Client: The target is dihydrofolate reductase from bacteria, and the binder is a small designed protein.
Target sequence: MKVSVYIATSLDGFIARNNGALDWLPGIESADAPEGEDYGYHEFMDSIDILVMGRKTFETVLSFEGDWPYGDKRMIILSSQTVSIPSKVSDTVESSSCTPAELIEKLSEEGFQHVYVDGGKTIQGFLKAGLIDELIITRIPVLIGSGIPLFGEADTDIKLRHLQTHTFPNGLVQSRYQVI
Starting binder sequence: GATFLFWPIYINFNQIMFLYKLLKKLLEDDDIDDDEKEERADELREKLRRAMKSFIDLFKKNNLKLPALDNFDEDDIDDFDFDKFDKEFRKIFQ

Predicted structure:
């Protein structure tokens, strides 16, 4: 089973402003950049079996107009608090109050092959527990100076093996790493 | 917090708003020759049209909806309400 992170950061390592704003994600700096470029998002979503996120992230996605953006993909909401799950998504979404390690053990026993972990604090918790196998990081060519960091405290250095890097005409650089 | 899986959609949105702002500045610039202004504006309109079509397809592919997009007419890009589009999109990512 593989546990992956797929996320964009500023060059100085932030995933959002302190207030959660994403205004720093650049528009096209070149008018010739491909329209509708998704930076491998659709291919990544096709590769995952289940999503794991926190309660606040889940509530944000529920607020979107339209159909459920994750379709029939399975989702676990990690929260120590009660999570209200609307009937429209209850076939695929469940909550759990277990630890990240307990969740990963359970998902492995259930035969899941590829887990996506989303949300800054959730990602940091999984990293600290040594539960992340793969990092797909897209660097945005901007320094924002402060914000919500992707990486938090670690007890020891976490070694990475570089797998692949792609560059895009708008200056974005996407790198894939395996966690050793 | 917002889901960070949707960051590619946000970048495509910012591309549209950047092109719109460039077109708006160009049309308001009285110091540019009228023939040059028209040629450059038509180039920006074409890029903006293509970016909007691609964004709408990407948005539908992710099962997302914005009421502002229901009124998009690729043959009449000048009548599209980019300010309403901007406001509605930002409500999604509060």
């Amino acid at each position: 089973m593989k546990v992956s992170v797929y996320i964009a950061t500023s060059l100085d390592g932030f995933i959002a402003r302190n207030n959660g704003a994403l205004d720093w994600l650049p528009g096209i700096e070149s008018a010739d950049a491909p329209e509708g470029e998704d930076y491998g998002y659709h291919e990544f979503m096709d590769s995952i079996d289940i999503l794991v996120m926190g309660r606040k992230t889940f509530e944000t996605v529920l607020s979107f107009e339209g159909d459920w953006p994750y379709g029939d993909k399975r989702m676990i909401i990690l929260s120590s608090q009660t999570v209200s799950i609307p009937s429209k998504v209850s076939d695929t979404v469940e909550s759990s109050s277990c630890t990240p390690a307990e969740l990963i053990e359970k998902l492995s026993e259930e035969g899941f092959q590829h887990v996506y972990v989303d949300g800054g604090k959730t990602i940091q918790g999984f990293l600290k527990a040594g539960l992340i196998d793969e990092l797909i990081i897209t660097r945005i060519p901007v320094l924002i100076g402060s914000g919500i960091p992707l990486f938090g405290e670690a007890d020891t250095d976490i070694k990475l093996r570089h797998l692949q890097t792609h560059t895009f005409p708008n200056g974005l650089v996407q790198s894939r790493y395996q966690v050793i | 917090g917002a889901t960070f899986l949707f960051w590619p959609i946000y970048i495509n949105f910012n591309q549209i708003m950047f092109l719109y702002k460039l077109l708006k500045k160009l049309l308001e610039d009285d110091d540019i020759d009228d023939d040059e202004k028209e040629e450059r504006a038509d180039e920006l309109r074409e890029k903006l049209r293509r970016a909007m079509k691609s964004f709408i397809d990407l948005f539908k592919k992710n099962n997302l909806k914005l009421p502002a997009l229901d009124n998009f007419d690729e043959d009449d890009i000048d009548d599209f309400d980019f300010d309403k589009f901007d406001k509605e999109f930002r409500k999604i990512f509060q």
Everything said here about binding comes from computed structure models, not from measurements. In the first round, how does the I32V plus N62D variant compare with the starting design in affinity for the target?

Consultant: It is predicted to match the starting design closely, so the start stays the best design so far. Binder I32 sits in a loop with no steady target contact, and V32 has none either. At the end of helix 2, N62 hydrogen-bonds to target Y41, while D62 hydrogen-bonds to target H42 instead. One polar contact replaces another, which may be why little changes.

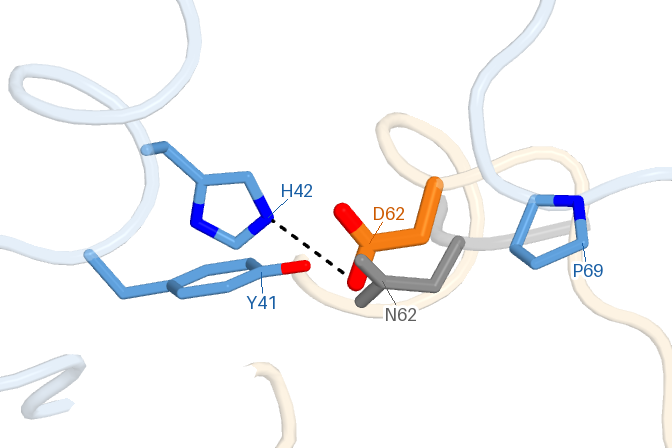
Close-up of N62D, with the old side chain gray, the new one orange and target residues Y41, H42 and P69 blue. Throughout, dashed lines are the polar contacts of just the one model drawn; the text follows the consensus of the predictions, so the two can differ.

Client: Is P8V, on its own, a favourable change for binding the target?

Consultant: Yes, favourable by prediction, and V8 is carried forward. Position 8 is in helix 1. P8 touches target D38, Y39 and Y41, whereas V8 keeps only D38, so its own contacts don't explain the gain. Nearby, binder F4 picks up target Y6 and Y39, and T3 picks up D118. Proline fits poorly inside a helix and valine is better tolerated, so a better-settled helix is a plausible reason.

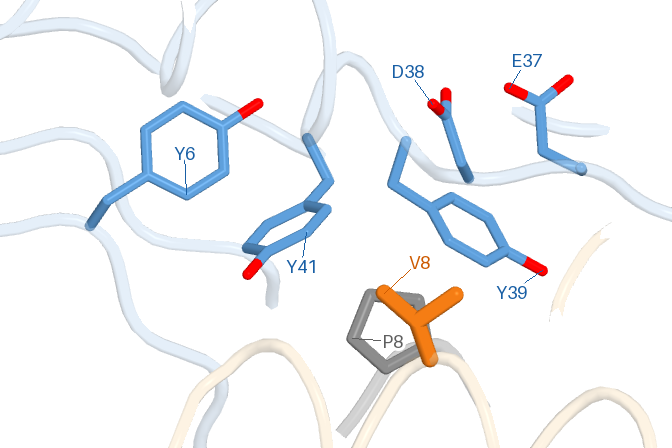
Close-up of P8V, with target residues Y6, E37, D38, Y39 and Y41.

Client: Next claim: T3W plus N12T makes a better binder than the best design so far. Agree or disagree?

Consultant: Disagree; the two are predicted to be about equal, and the best design so far stands. In the loop before helix 1, T3 rests against target D118, while W3 turns to target L22. In helix 1, the N12 side chain hydrogen-bonds to the backbone of target G36 and E37, and T12 loses that. Elsewhere, S54 gains a hydrogen bond to the backbone of G36 and N62 gains one to H42. Those gains may offset the loss.

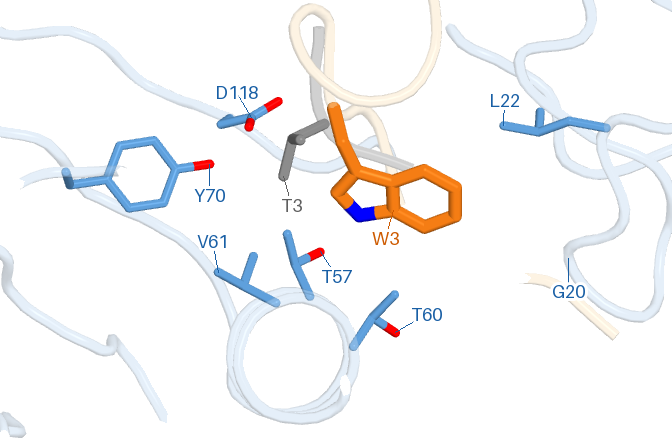
Close-up of T3W, with target residues G20, L22, T57, T60, V61, Y70 and D118.

Client: Does the pair S54G and I92Q damage binding to the target?

Consultant: It doesn't; predicted binding improves, and both substitutions are carried forward. In helix 2, S54 lies against target E35, and G54 leaves only slight contact with G36. In helix 4, I92 sits on target F64, while Q92 moves to E65. A polar glutamine probably suits charged E65 better than a greasy isoleucine would, but the round doesn't separate the two substitutions.

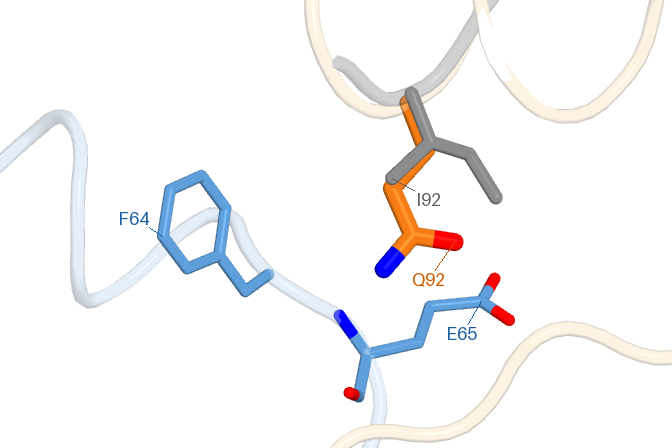
Close-up of I92Q, with target residues F64 and E65.

Client: How does a four-part variant, A2T, F4H, Y10F and N63E, compare with the best design so far in affinity?

Consultant: It falls short in the predictions and is dropped. In helix 1, F4 lies among target Y6, I7, A8, Y39 and Y41, and its backbone hydrogen-bonds to D118. H4 keeps Y6, I7 and Y41 but loses the rest. In the loop after helix 2, E63 keeps the backbone pairing with target D67 but loses the side-chain hydrogen bond to the backbone of W68. T2 makes only light contacts, and F10 keeps Y10's neighbours, L22 and L25. A likely cost is E63's negative charge beside D67, though the blame can't be divided.

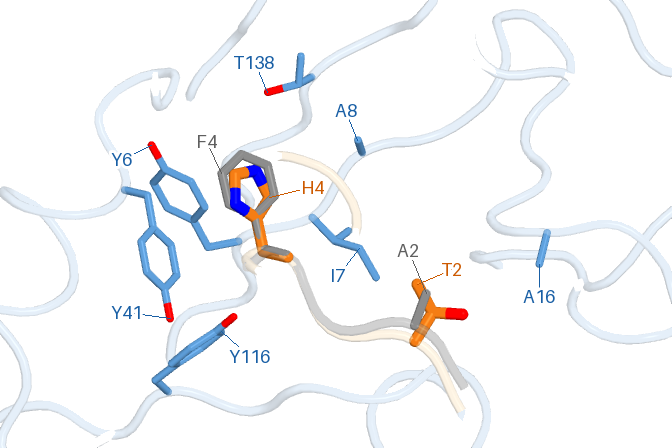
Close-up of F4H and A2T, with target residues Y6, I7, A8, A16, Y41, Y116 and T138.

Client: Is F18Y alone a favourable change?

Consultant: Neutral, neither favourable nor harmful as predicted, so F18 stays for now. This helix 1 position rests on target G27, I28 and E29 with either side chain. Both are aromatic and similar in size, which fits the flat result.

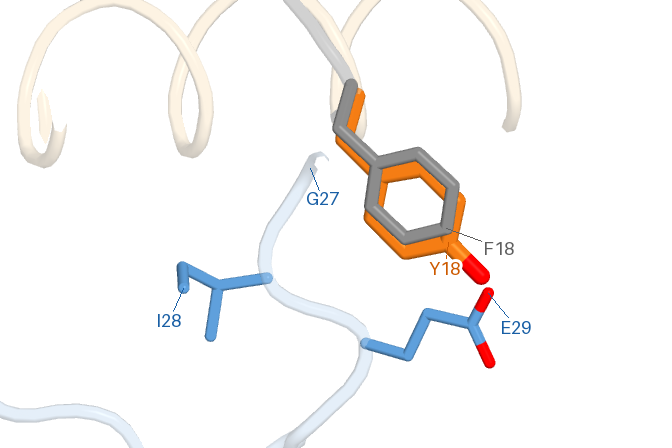
Close-up of F18Y, with target residues G27, I28 and E29.

Client: Claim: F4N, F18H, A51R and K61R together bind better than the best design so far. Agree or disagree?

Consultant: Disagree; the set is predicted to bind worse, and it is not kept. N4 gains side-chain hydrogen bonds to the backbone of target Y6 and I7 and to Y116, but loses F4's contacts with A8 and Y39 and its backbone bond to D118. H18 keeps only I28. In helix 2, R51 gains a hydrogen bond to the backbone of A33, and R61 stays on H42 as K61 does. Putting a polar side chain in F4's largely hydrophobic surroundings may cost more than the new bonds return, but four changes came at once.

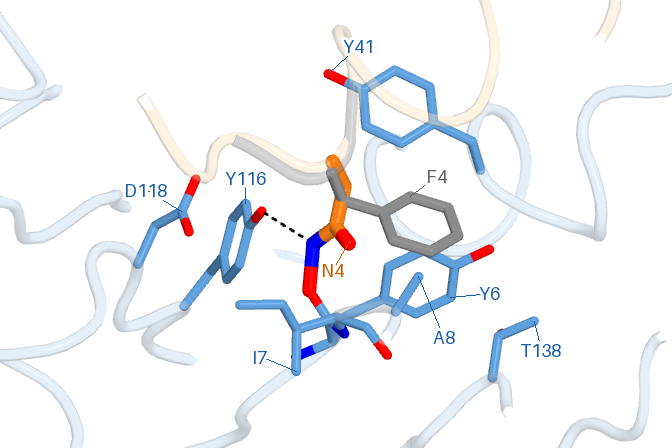
Close-up of F4N, with target residues Y6, I7, A8, Y41, Y116, D118 and T138.

Client: Does combining F6L, W7F, F18Y and N62D damage binding?

Consultant: It doesn't; binding is predicted to improve, and all four are carried forward. In helix 1, L6 keeps F6's contacts with target L22 and F64. W7 touches A8, I15, L22, W24, L25 and I140; the smaller F7 keeps A8, L25 and I140 and adds Y39, T138 and L172. Y18 lies on E29 and S30, and D62 hydrogen-bonds to H42. F18Y was neutral alone and N62D neutral beside I32V, so the helix 1 changes at 6 and 7 are the likelier source, though this is not isolated.

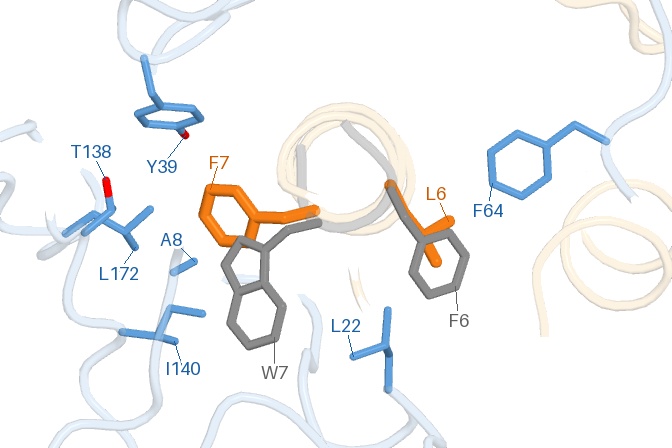
Close-up of W7F and F6L, with target residues A8, L22, Y39, F64, T138, I140 and L172.

Client: How does the single substitution I11V compare in affinity?

Consultant: It is predicted to match the best design so far closely, so I11 remains. In helix 1, I11 touches target L25, I28 and Y39, and the shorter V11 keeps only Y39. Both are compact and hydrophobic, which may be enough here.

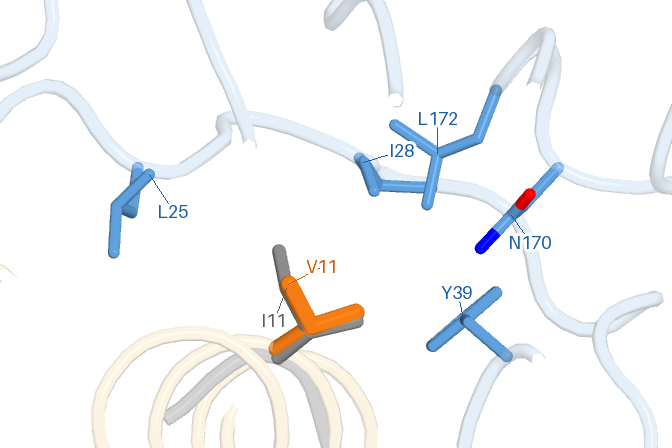
Close-up of I11V, with target residues L25, I28, Y39, N170 and L172.

Client: Is I11V favourable when D62N joins it?

Consultant: Neutral again in the predictions, and neither is adopted. V11 now keeps I28 and Y39. N62 gives up D62's hydrogen bond to target H42 for slight contact with Y41 and P69. That bond seems to add little, since losing it leaves the ranking about level.

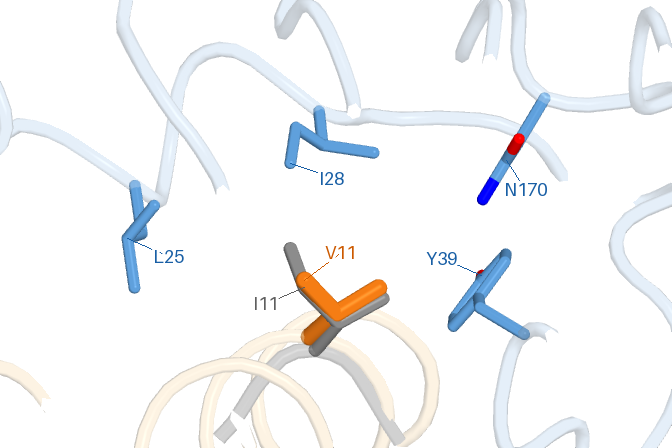
Close-up of I11V in the variant that also carries D62N, with target residues L25, I28, Y39 and N170.

Client: Claim: K61I plus L64F is a better binder. Agree or disagree?

Consultant: Disagree; it is predicted to bind worse, and the best design so far stays. In helix 2, I61 still rests on target H42, as K61 does. In the following loop, binder F64 touches the same target F64 and P69 as binder L64. The contacts don't explain the drop.

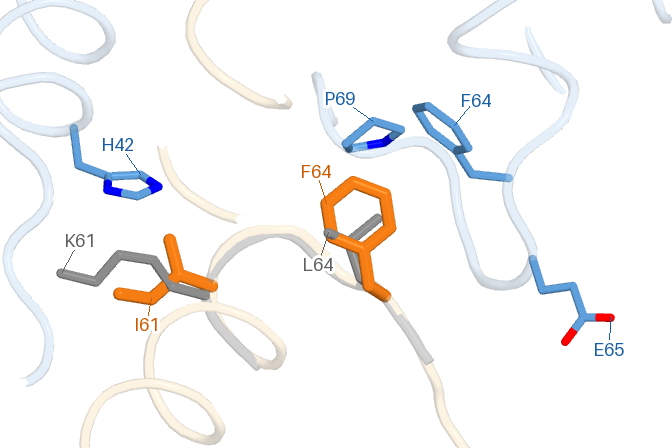
Close-up of L64F and K61I, with target residues H42, F64, E65 and P69.

Client: Does I11L with R50A damage binding?

Consultant: It doesn't; predicted binding is stable, though the pair is not carried forward. L11 keeps Y39 but loses L25 and I28. In helix 2, A50 still touches target E35 but loses R50's salt bridge to it. Q15 gains a hydrogen bond to the backbone of A33, while N14 loses one to P26. The salt bridge may therefore contribute modestly, unless something else in the round hides its loss.

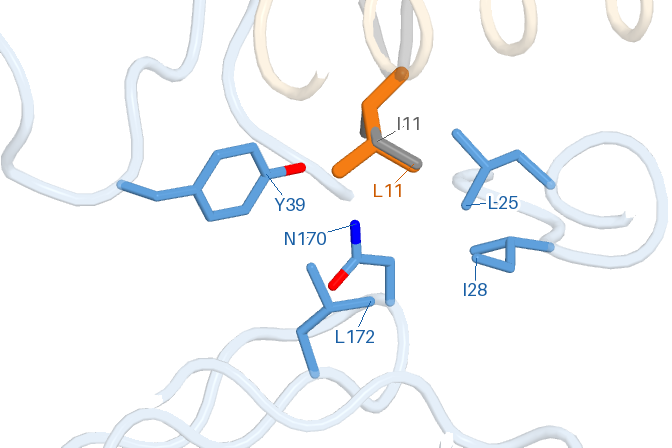
Close-up of I11L, with target residues L25, I28, Y39, N170 and L172.

Client: How does N14A plus L27E compare in affinity?

Consultant: It is predicted to outperform the best design so far, and both changes are carried forward. In helix 1, N14's side chain hydrogen-bonds to the backbone of target L25 and P26; A14 gives that up and rests on L25. Around it, I11 gains P26, V8 gains Y41, and Q15 gains a hydrogen bond to the backbone of I28. Those may repay the loss. Position 27 has no steady target contact before or after, and the two effects aren't separated.

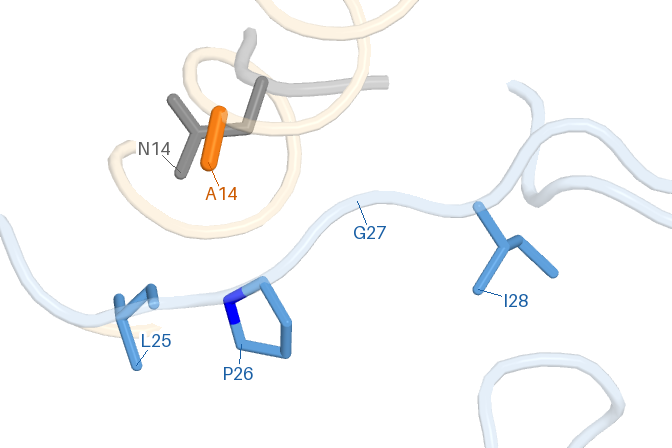
Close-up of N14A, with target residues L25, P26, G27 and I28.

Client: Is the set I11Y, R50N, L58F and L64I favourable?

Consultant: No, strongly unfavourable by prediction, and it is dropped. Y11 leaves P26 and Y39 for I28 and L172, keeping L25. N50 loses the salt bridge to E35. In helix 2, L58 touches G36, while F58 shifts to D38, Y41 and H42. I64 keeps P69 but loses target F64. N12 also loses its contacts with G36. Larger aromatics at 11 and 58 may disturb the fit, but no single change can be blamed.

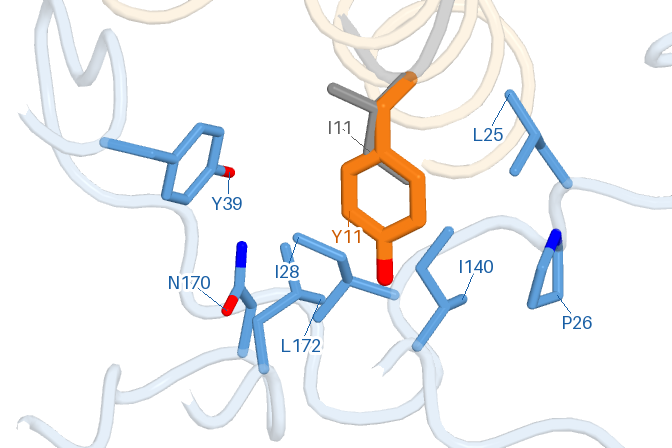
Close-up of I11Y, with target residues L25, P26, I28, Y39, I140, N170 and L172.

Client: Claim: T3S plus D62N is a better binder. Agree or disagree?

Consultant: Disagree; it is predicted to bind worse, and is not kept. T3 rests on target D118, while the smaller S3 makes only light contacts. N62 keeps the hydrogen bond to H42 but less of the packing. D62N was neutral beside I11V, so T3S is the likelier problem, though unproven.

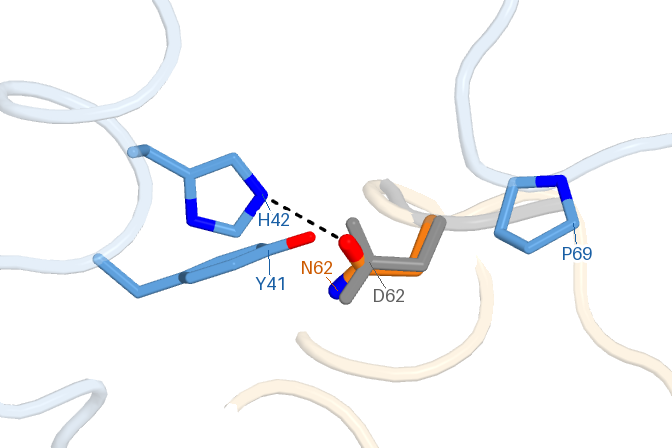
Close-up of D62N, with target residues Y41, H42 and P69.

Client: Which design stands at the end?

Consultant: The one from the N14A plus L27E round. It is predicted to be far better than the start, and carries P8V, S54G, I92Q, F6L, W7F, F18Y, N62D, N14A and L27E.
Final binder sequence: GATFLLFVIYINFAQIMYLYKLLKKLEEDDDIDDDEKEERADELREKLRRAMKGFIDLFKKDNLKLPALDNFDEDDIDDFDFDKFDKEFRKQFQ

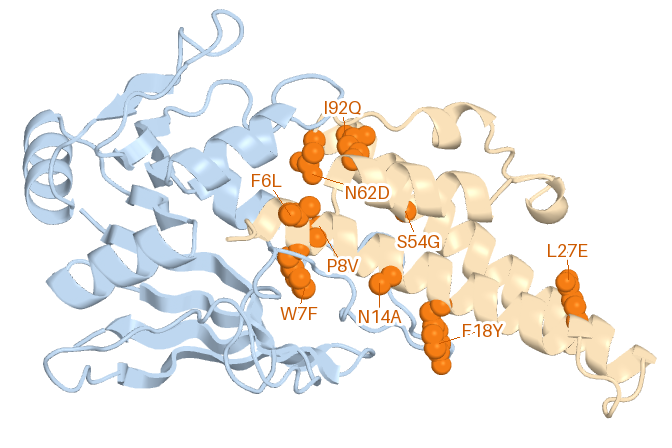
The whole final complex, with the target pale blue, the binder pale orange and the side chains that differ from the start shown as orange spheres.

Client: What does this target want from a binder?

Consultant: The predictions favor a hydrophobic first helix. Phenylalanine at 4 suits the pocket around I7, A8, Y39 and Y41; histidine and asparagine there appear only in losing sets. Leucine at 6 and phenylalanine at 7 came in with a winning set. Valine at 8 beats proline, the clearest lesson because it was tested alone. Position 11 accepts isoleucine, valine or leucine, but tyrosine belongs to the worst set. Position 18 takes phenylalanine or tyrosine.

Polar contacts work at the rim. Glutamine at 92 meets E65, and arginine at 50 pairs with E35, though alanine there cost nothing visible beside I11L. At 62, asparagine and aspartate look nearly interchangeable. At 63, asparagine is the safer choice, since glutamate brings negative charge towards D67. Leucine at 64 is also best left alone: phenylalanine and isoleucine both sit in losing sets. Above all, avoid polar replacements at 4, and be wary of added bulk at 11 and 58.